# A nanobody interface on a phage gp6-like head-tail connector protein

A leucine, set in a helix just after two acidic residues, marks the site considered here. The target is a phage gp6-like head-tail connector protein from Eubacteriales, possibly a single domain of it, and the binder is a 122-residue nanobody. All structures and outcomes reflect computational prediction rather than laboratory measurement.

Target sequence: MEKLLENVKAELGITINDELIDKNITLKINAVKGYLENGGAKIDINNISGETLSCIAIGVNDLLNNKAGETKFSPAFNMLAMQICRR

Starting nanobody: QVQLVESGGGSVQAGGSLRLSCAASGSDISDLLMGWYRQAPGKQRELVAAILTDGSIDYADFVKGRFTISRDNAKNTVYLQMNSLKPEDTAVYYCKAILQRRGRPYDSYLYWGQGTQVTVSS

Numbering runs sequentially along each chain and follows no antibody scheme. The leucine is target L20, whose helix also presents I21, K23, N24 and L27. Nearby lie a target loop bearing I14, I16 and D18 and a helical stretch bearing N61, L64 and N65.

Mutations are always in the binder. Each design is made from the best design so far and compared with it, and its mutations are dropped unless stated otherwise.

## The helix face around target L20

Design 1 combines L52S in CDR2 with K96L in CDR3. Binder L52 rests against target K23 and L27, and binder K96 forms a salt bridge with target D18. After these mutations, the binder shows a large predicted loss in affinity, and no reliable pose emerges. Removing a hydrophobic contact and a charge pair could each be costly, but their effects cannot be separated.

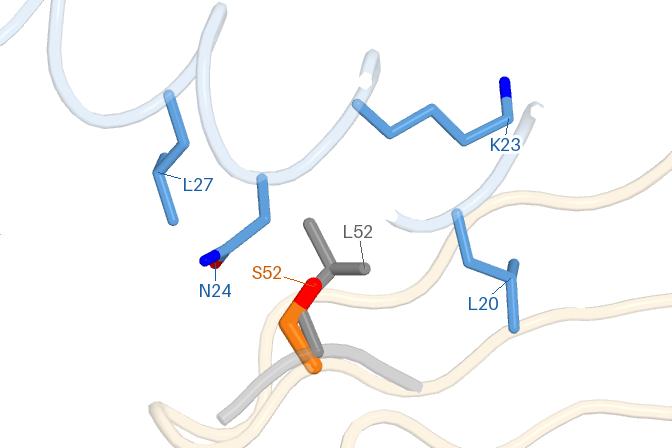
L52S overlaid on the starting pose near target L20, K23, N24 and L27, with the old side chain gray, the new one orange and target residues blue. In every panel, a dashed line is a polar contact in that particular model; the text goes by what most predictions agree on, which may be fewer bonds.

Design 2 carries L33F alone, at a CDR1 leucine that lies against target L20, I21 and N24. The predicted effect on binding is unfavorable. The complex cannot be placed with confidence, perhaps because the rigid ring does not fit among its present neighbors.

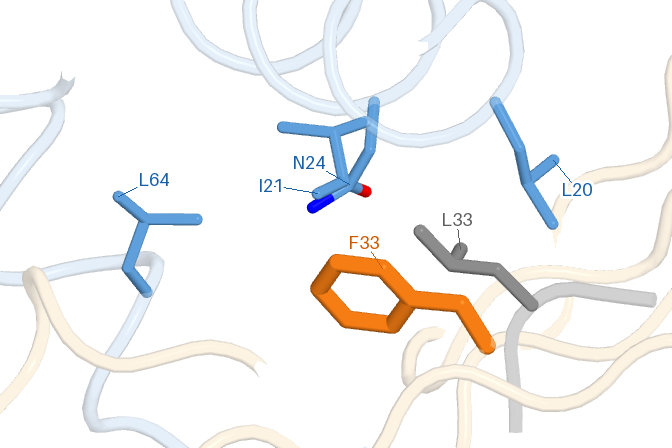
L33F beside target L20, I21, N24 and L64.

Design 3 changes the same leucine with L33D and adds T53S and I98V. Binder T53 grazes target N24 and K28, while binder I98 contacts target L20 and I21. In the presence of these mutations, predicted binding appears unaffected. In the binder, V98 keeps both contacts, D33 only brushes target L20 and N24, S53 finds no steady partner, and D58 stops packing against target K23. The contacts do not explain why these losses are tolerated.

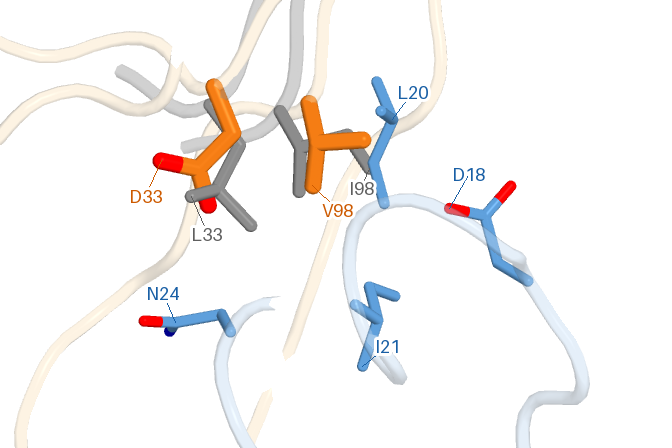
I98V and L33D with target D18, L20, I21 and N24.

Design 4 introduces G35S, T53I and G103F. Binder G35 lies at the edge of target L20, T53 skims target N24 and K28, and the backbone of G103 hydrogen-bonds to target N65. The variant looks like a worse binder in the prediction and has no dependable pose. Every mutation adds bulk, so crowding is plausible, although its source is unresolved.

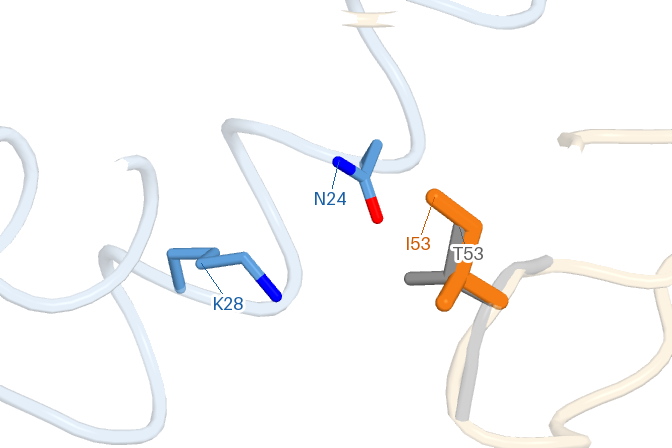
T53I superimposed on the starting pose near target N24 and K28.

## CDR3 near target I16 and L64

Design 5 pairs S108Q with L110A. Binder S108 makes glancing contact with target I16 and I21, as L110 does with target D18. The modelled association is about as strong as in the best design so far. Binder Q108 settles against target I16, while A110 loses contact. Binder I98 also reaches target D18, and Q100 hydrogen-bonds to the backbone of target L64. These peripheral gains and losses may offset one another.

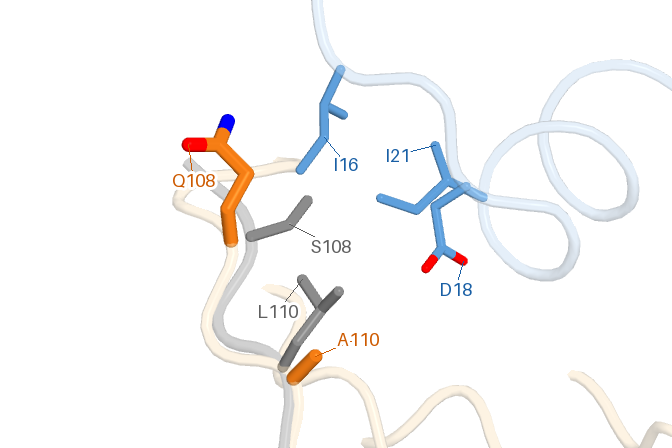
S108Q and L110A near target I16, D18 and I21.

Design 6 carries R102L, replacing an arginine that lightly touches target N65, N66 and K67. After this mutation, the binder is predicted to match the best design so far in affinity. The leucine leans on target L64, a contact that may be too exposed to contribute much.

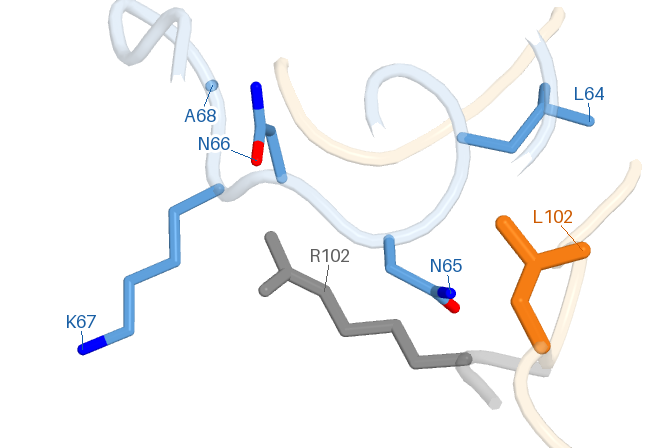
R102L beside target L64, N65, N66 and K67.

Design 7 combines M34L, R102N and R104M. The original residues have only marginal contacts: M34 with target L20, R102 with target N65 through K67, and R104 with target N61. The set has essentially no predicted effect. Binder L34 and N102 remain marginal, M104 meets target N65, P105 meets target I14, and T53 gains packing and a backbone hydrogen bond with target N24. Binder G103 loses its bond to target N65. Neither arginine seems essential.

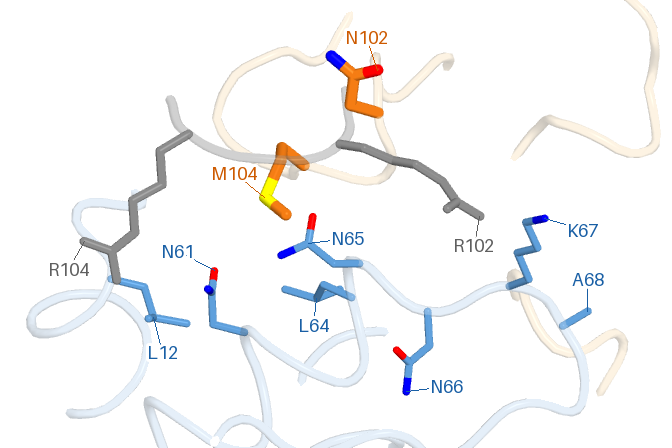
R102N and R104M near target N61, L64, N65 and K67.

## CDR1 and CDR2 along target L20 to K28

Design 8 contains L33Y, T53I and D58G. Binder L33 covers target L20, I21 and N24, T53 borders target N24 and K28, and D58 forms a salt bridge with target K23. With these mutations present, predicted binding appears greatly diminished, and no trustworthy pose is found. Added bulk near target N24 and removal of the charge pair are both possible causes.

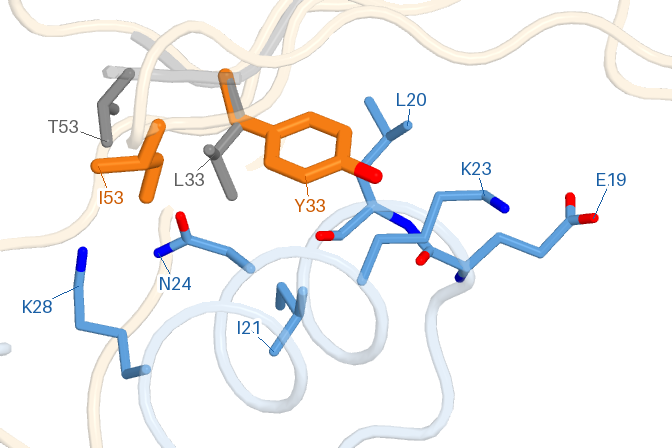
L33Y and T53I laid over the starting pose near target L20, I21, N24 and K28.

Design 9 pairs A50S with L52Y. Binder A50 just reaches target L20, and L52 lies over target K23 and L27. Computationally, the variant looks like neither a better nor a worse binder. The serine stays peripheral, and the tyrosine keeps the leucine's partners and adds target N24, while binder D58 no longer packs against target K23. Position 52 apparently has room for a ring, with no evident benefit.

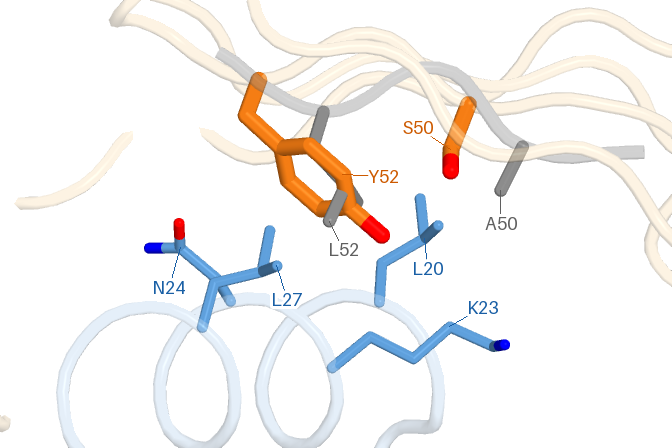
L52Y and A50S with target L20, K23, N24 and L27.

## CDR3 and its neighbors around target I21

Design 10 carries I98L, at the isoleucine that touches target L20 and I21. The predicted association is weaker than in the best design so far. The leucine retains only target I21, and binder G103 loses its hydrogen bond to target N65. Because valine keeps both partners in design 3, branching at the beta carbon probably helps this position reach target L20.

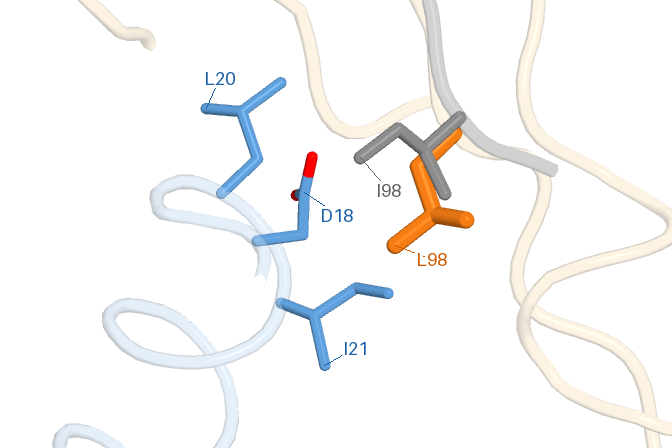
I98L beside target D18, L20 and I21.

Design 11 returns to T53S and I98V, this time with P105G. Binder T53 only grazes target N24 and K28, I98 contacts target L20 and I21, and P105 has no consistent partner. After these mutations, the binder shows a predicted gain in affinity, and all three are carried forward.

Binder S53 now hydrogen-bonds to target N24 and K28 and adds a backbone bond to the former. Binder V98 preserves its contacts, G105 approaches target L12 and G13, and Q100 meets target I21, although the bond from G103 to target N65 disappears. Glycine may let CDR3 settle differently, or L33D may have masked a benefit in design 3. No mutation can be credited alone.

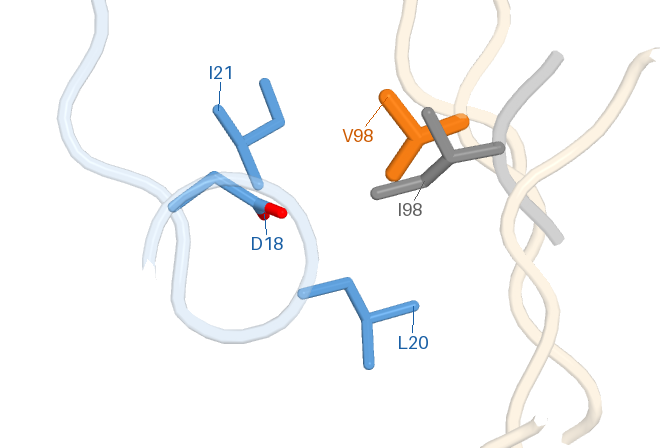
I98V beside target D18, L20 and I21.

Design 12 adds Q100L and S108A. In the best design so far, binder Q100 rests on target I21 and S108 on target I16. The predicted effect is favorable, and both mutations are kept. The partners do not change, but each target isoleucine now faces a nonpolar side chain. This probably avoids the cost of burying polar groups, though the individual contributions are unknown.

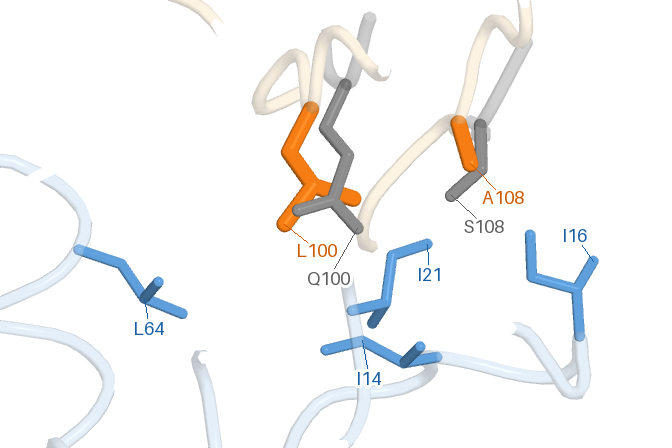
Q100L and S108A among target I14, I16, I21 and L64.

Design 13 combines L52T, D58T and L100F. Binder L52 now spans target K23, N24 and L27, D58 pairs with target K23, and L100 contacts target I21. In their presence, modelled binding appears diminished. Binder T52 touches only target N24, T58 stays against target K23 without a salt bridge, and S53 loses its side-chain hydrogen bonds. Binder F100 extends to target I14 and L64, and D54 gains a salt bridge with target K28, but these additions apparently fail to offset the CDR2 losses.

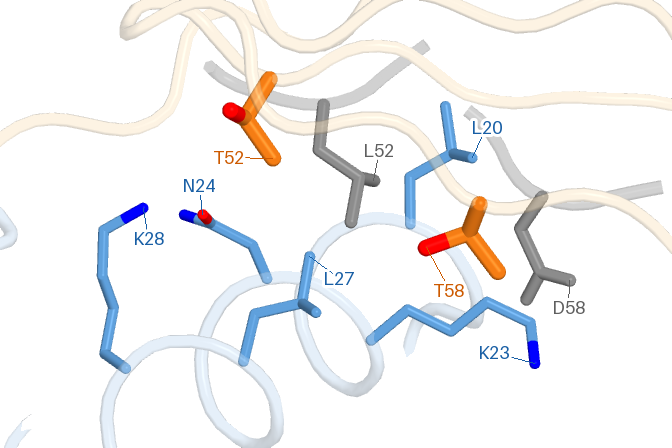
L52T and D58T near target K23, N24, L27 and K28.

Design 14 carries Y106H. The binder tyrosine nestles among target L12, I14, N61 and L64 and hydrogen-bonds to target N61 and N65. The variant is predicted to be a worse binder. Histidine keeps target I14, L64 and the bond to N61, but loses L12 and the bond to N65. Binder L100 shifts from target I21 to L64, and R102 meets target N65. The smaller, more polar ring probably fills this pocket less well.

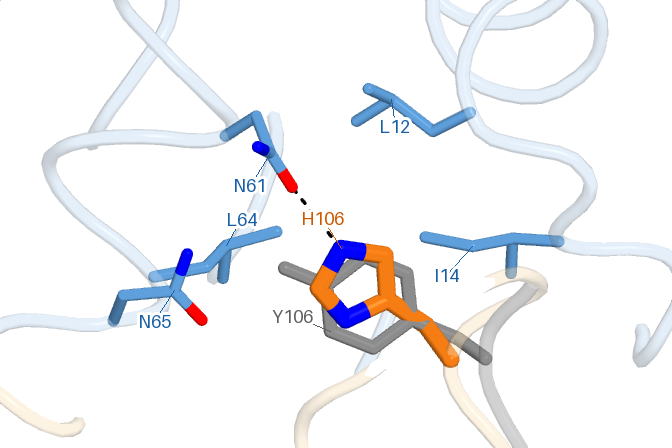
Y106H among target L12, I14, N61, L64 and N65.

## Positions across the three CDRs

Design 15 revisits L33F, with the leucine still against target L20, I21 and N24. The computed association is stronger than in the best design so far, and the mutation is carried forward. Phenylalanine keeps the same partners and presumably covers them more fully. The identical mutation is unfavorable in design 2, so its value depends on the intervening changes. The smaller binder residues S53 and V98 may leave room for the ring, although the contacts do not establish this.

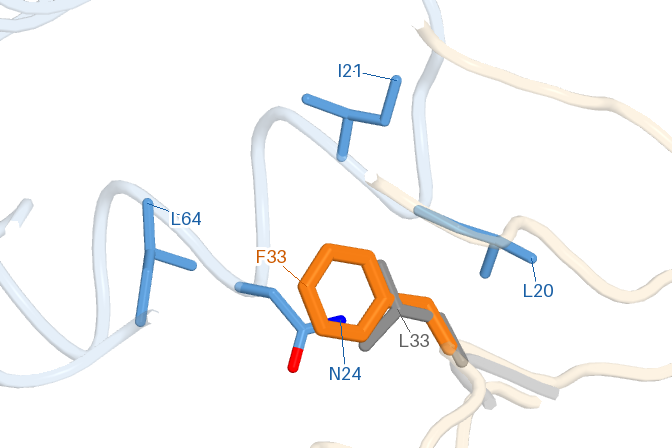
L33F beside target L20, I21, N24 and L64.

Design 16 introduces F33W, M34Y and S56R. Binder F33 covers target L20, I21 and N24, while M34 and S56 skim target L20 and L27, respectively. After these mutations, a large loss in affinity is predicted. The tryptophan trades target L20 for L64, Y34 stays marginal, and R56 lies against target L27. Binder D54 gains a salt bridge with target K28 and A108 contacts target I16, but hydrogen bonds vanish between binder Y37 and target E19 and between binder S53 and target N24. The combined bulk may displace the binder along the helix.

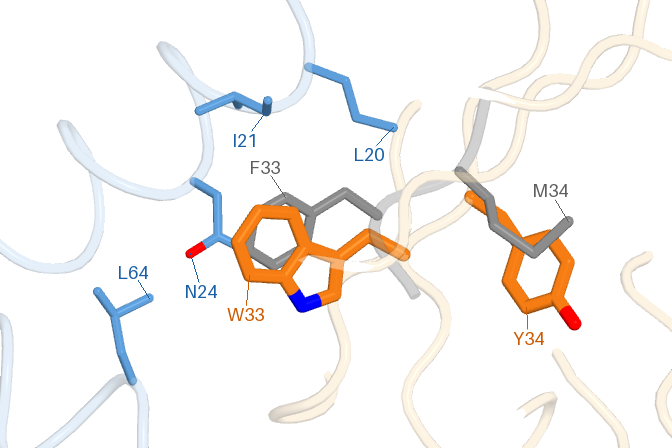
F33W and M34Y near target L20, I21, N24 and L64.

Design 17 carries D107Q, at a CDR3 aspartate with no persistent target contact. It has essentially no effect on predicted binding. The glutamine also lacks a partner, consistent with a side chain outside the interface.

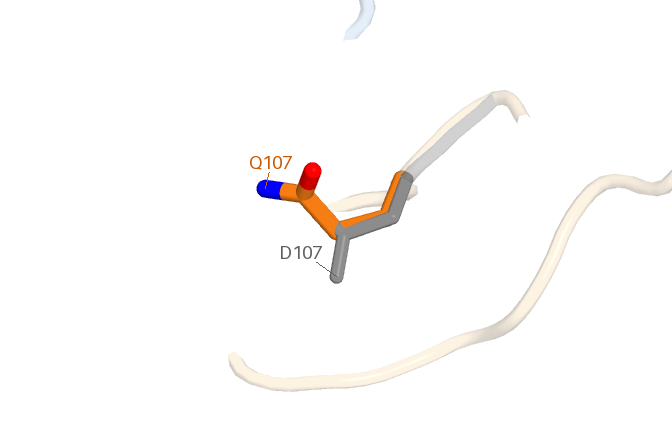
D107Q, with no target residue close enough to be drawn.

Design 18 isolates D58G, at the aspartate that lies against target K23 and forms a salt bridge with it. With this mutation present, predicted binding appears reduced. Glycine makes no steady contact, and binder Y37 loses its hydrogen bond to target E19. The charge pair probably helps hold this edge of the interface, in keeping with designs 8 and 13.

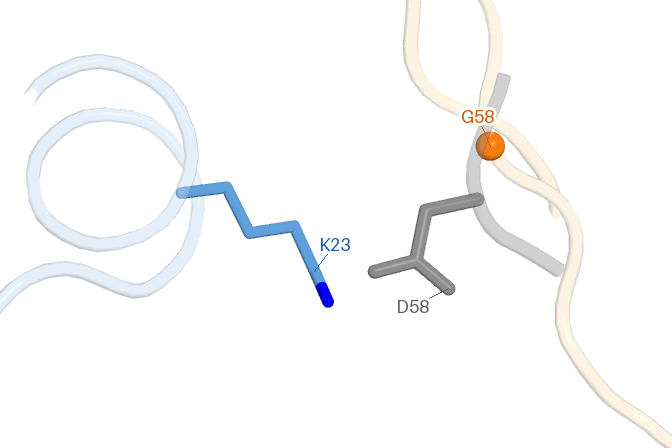
D58G beside target K23.

Design 19 carries L52I, at a leucine that currently contacts target N24 and L27. The variant looks like a poorer binder in the model. Isoleucine keeps both partners, but binder D54 loses contact with target L27. Beta branching may disturb the local fit of CDR2, which would also agree with the threonine in design 13.

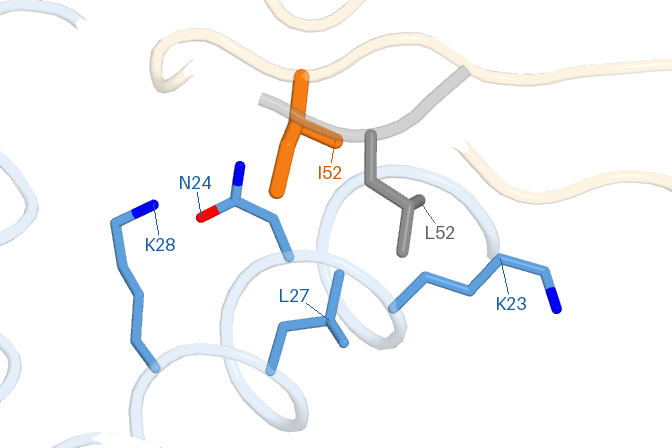
L52I near target K23, N24, L27 and K28.

## The complete interface

The best design overall is design 15, which carries L33F, T53S, I98V, Q100L, P105G and S108A. It is predicted to bind far better than the starting nanobody, with moderate confidence in the modelled interface.

Final sequence: QVQLVESGGGSVQAGGSLRLSCAASGSDISDLFMGWYRQAPGKQRELVAAILSDGSIDYADFVKGRFTISRDNAKNTVYLQMNSLKPEDTAVYYCKAVLLRRGRGYDAYLYWGQGTQVTVSS

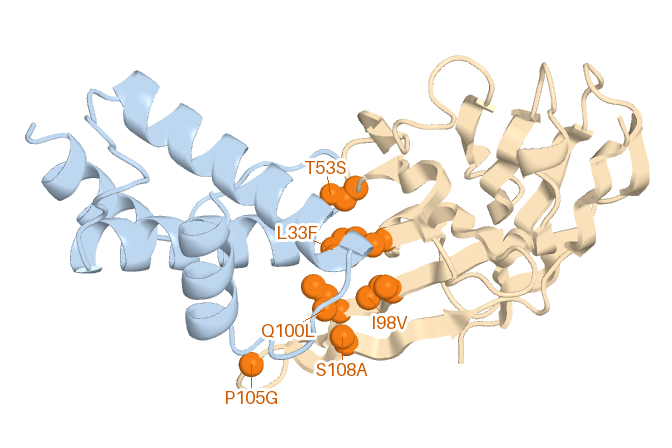
The final complex, with the target pale blue, the binder pale orange and side chains that differ from the start shown as orange spheres.

The predictions favor close-fitting nonpolar cover for target L20 and I21. The binder supplies a small beta-branched residue at 98, leucine at 100, and phenylalanine at 33, which helps only alongside the other retained mutations. Leucine at binder 52 suits target L27, alanine suits position 108 near target I16, and tyrosine at 106 provides both packing and hydrogen bonds in the pocket around target L12, I14, N61, L64 and N65.

Around this core, the favored design matches polar partners: binder S53 with target N24 and K28, D58 with target K23, Y37 with target E19, and K96 with target D18. Of these, only D58 is tested by a single mutation. Binder positions 102, 104 and 107 appear tolerant of the substitutions tried.

The predictions argue against leucine at binder 98, isoleucine at 52, histidine at 106 and glycine at 58. Combinations containing isoleucine at 53, or tyrosine or tryptophan at 33, also fare poorly. Added contacts alone do not reliably improve predicted binding, so the models favor side chains that fit their neighbors and preserve the polar pairings along the target helix.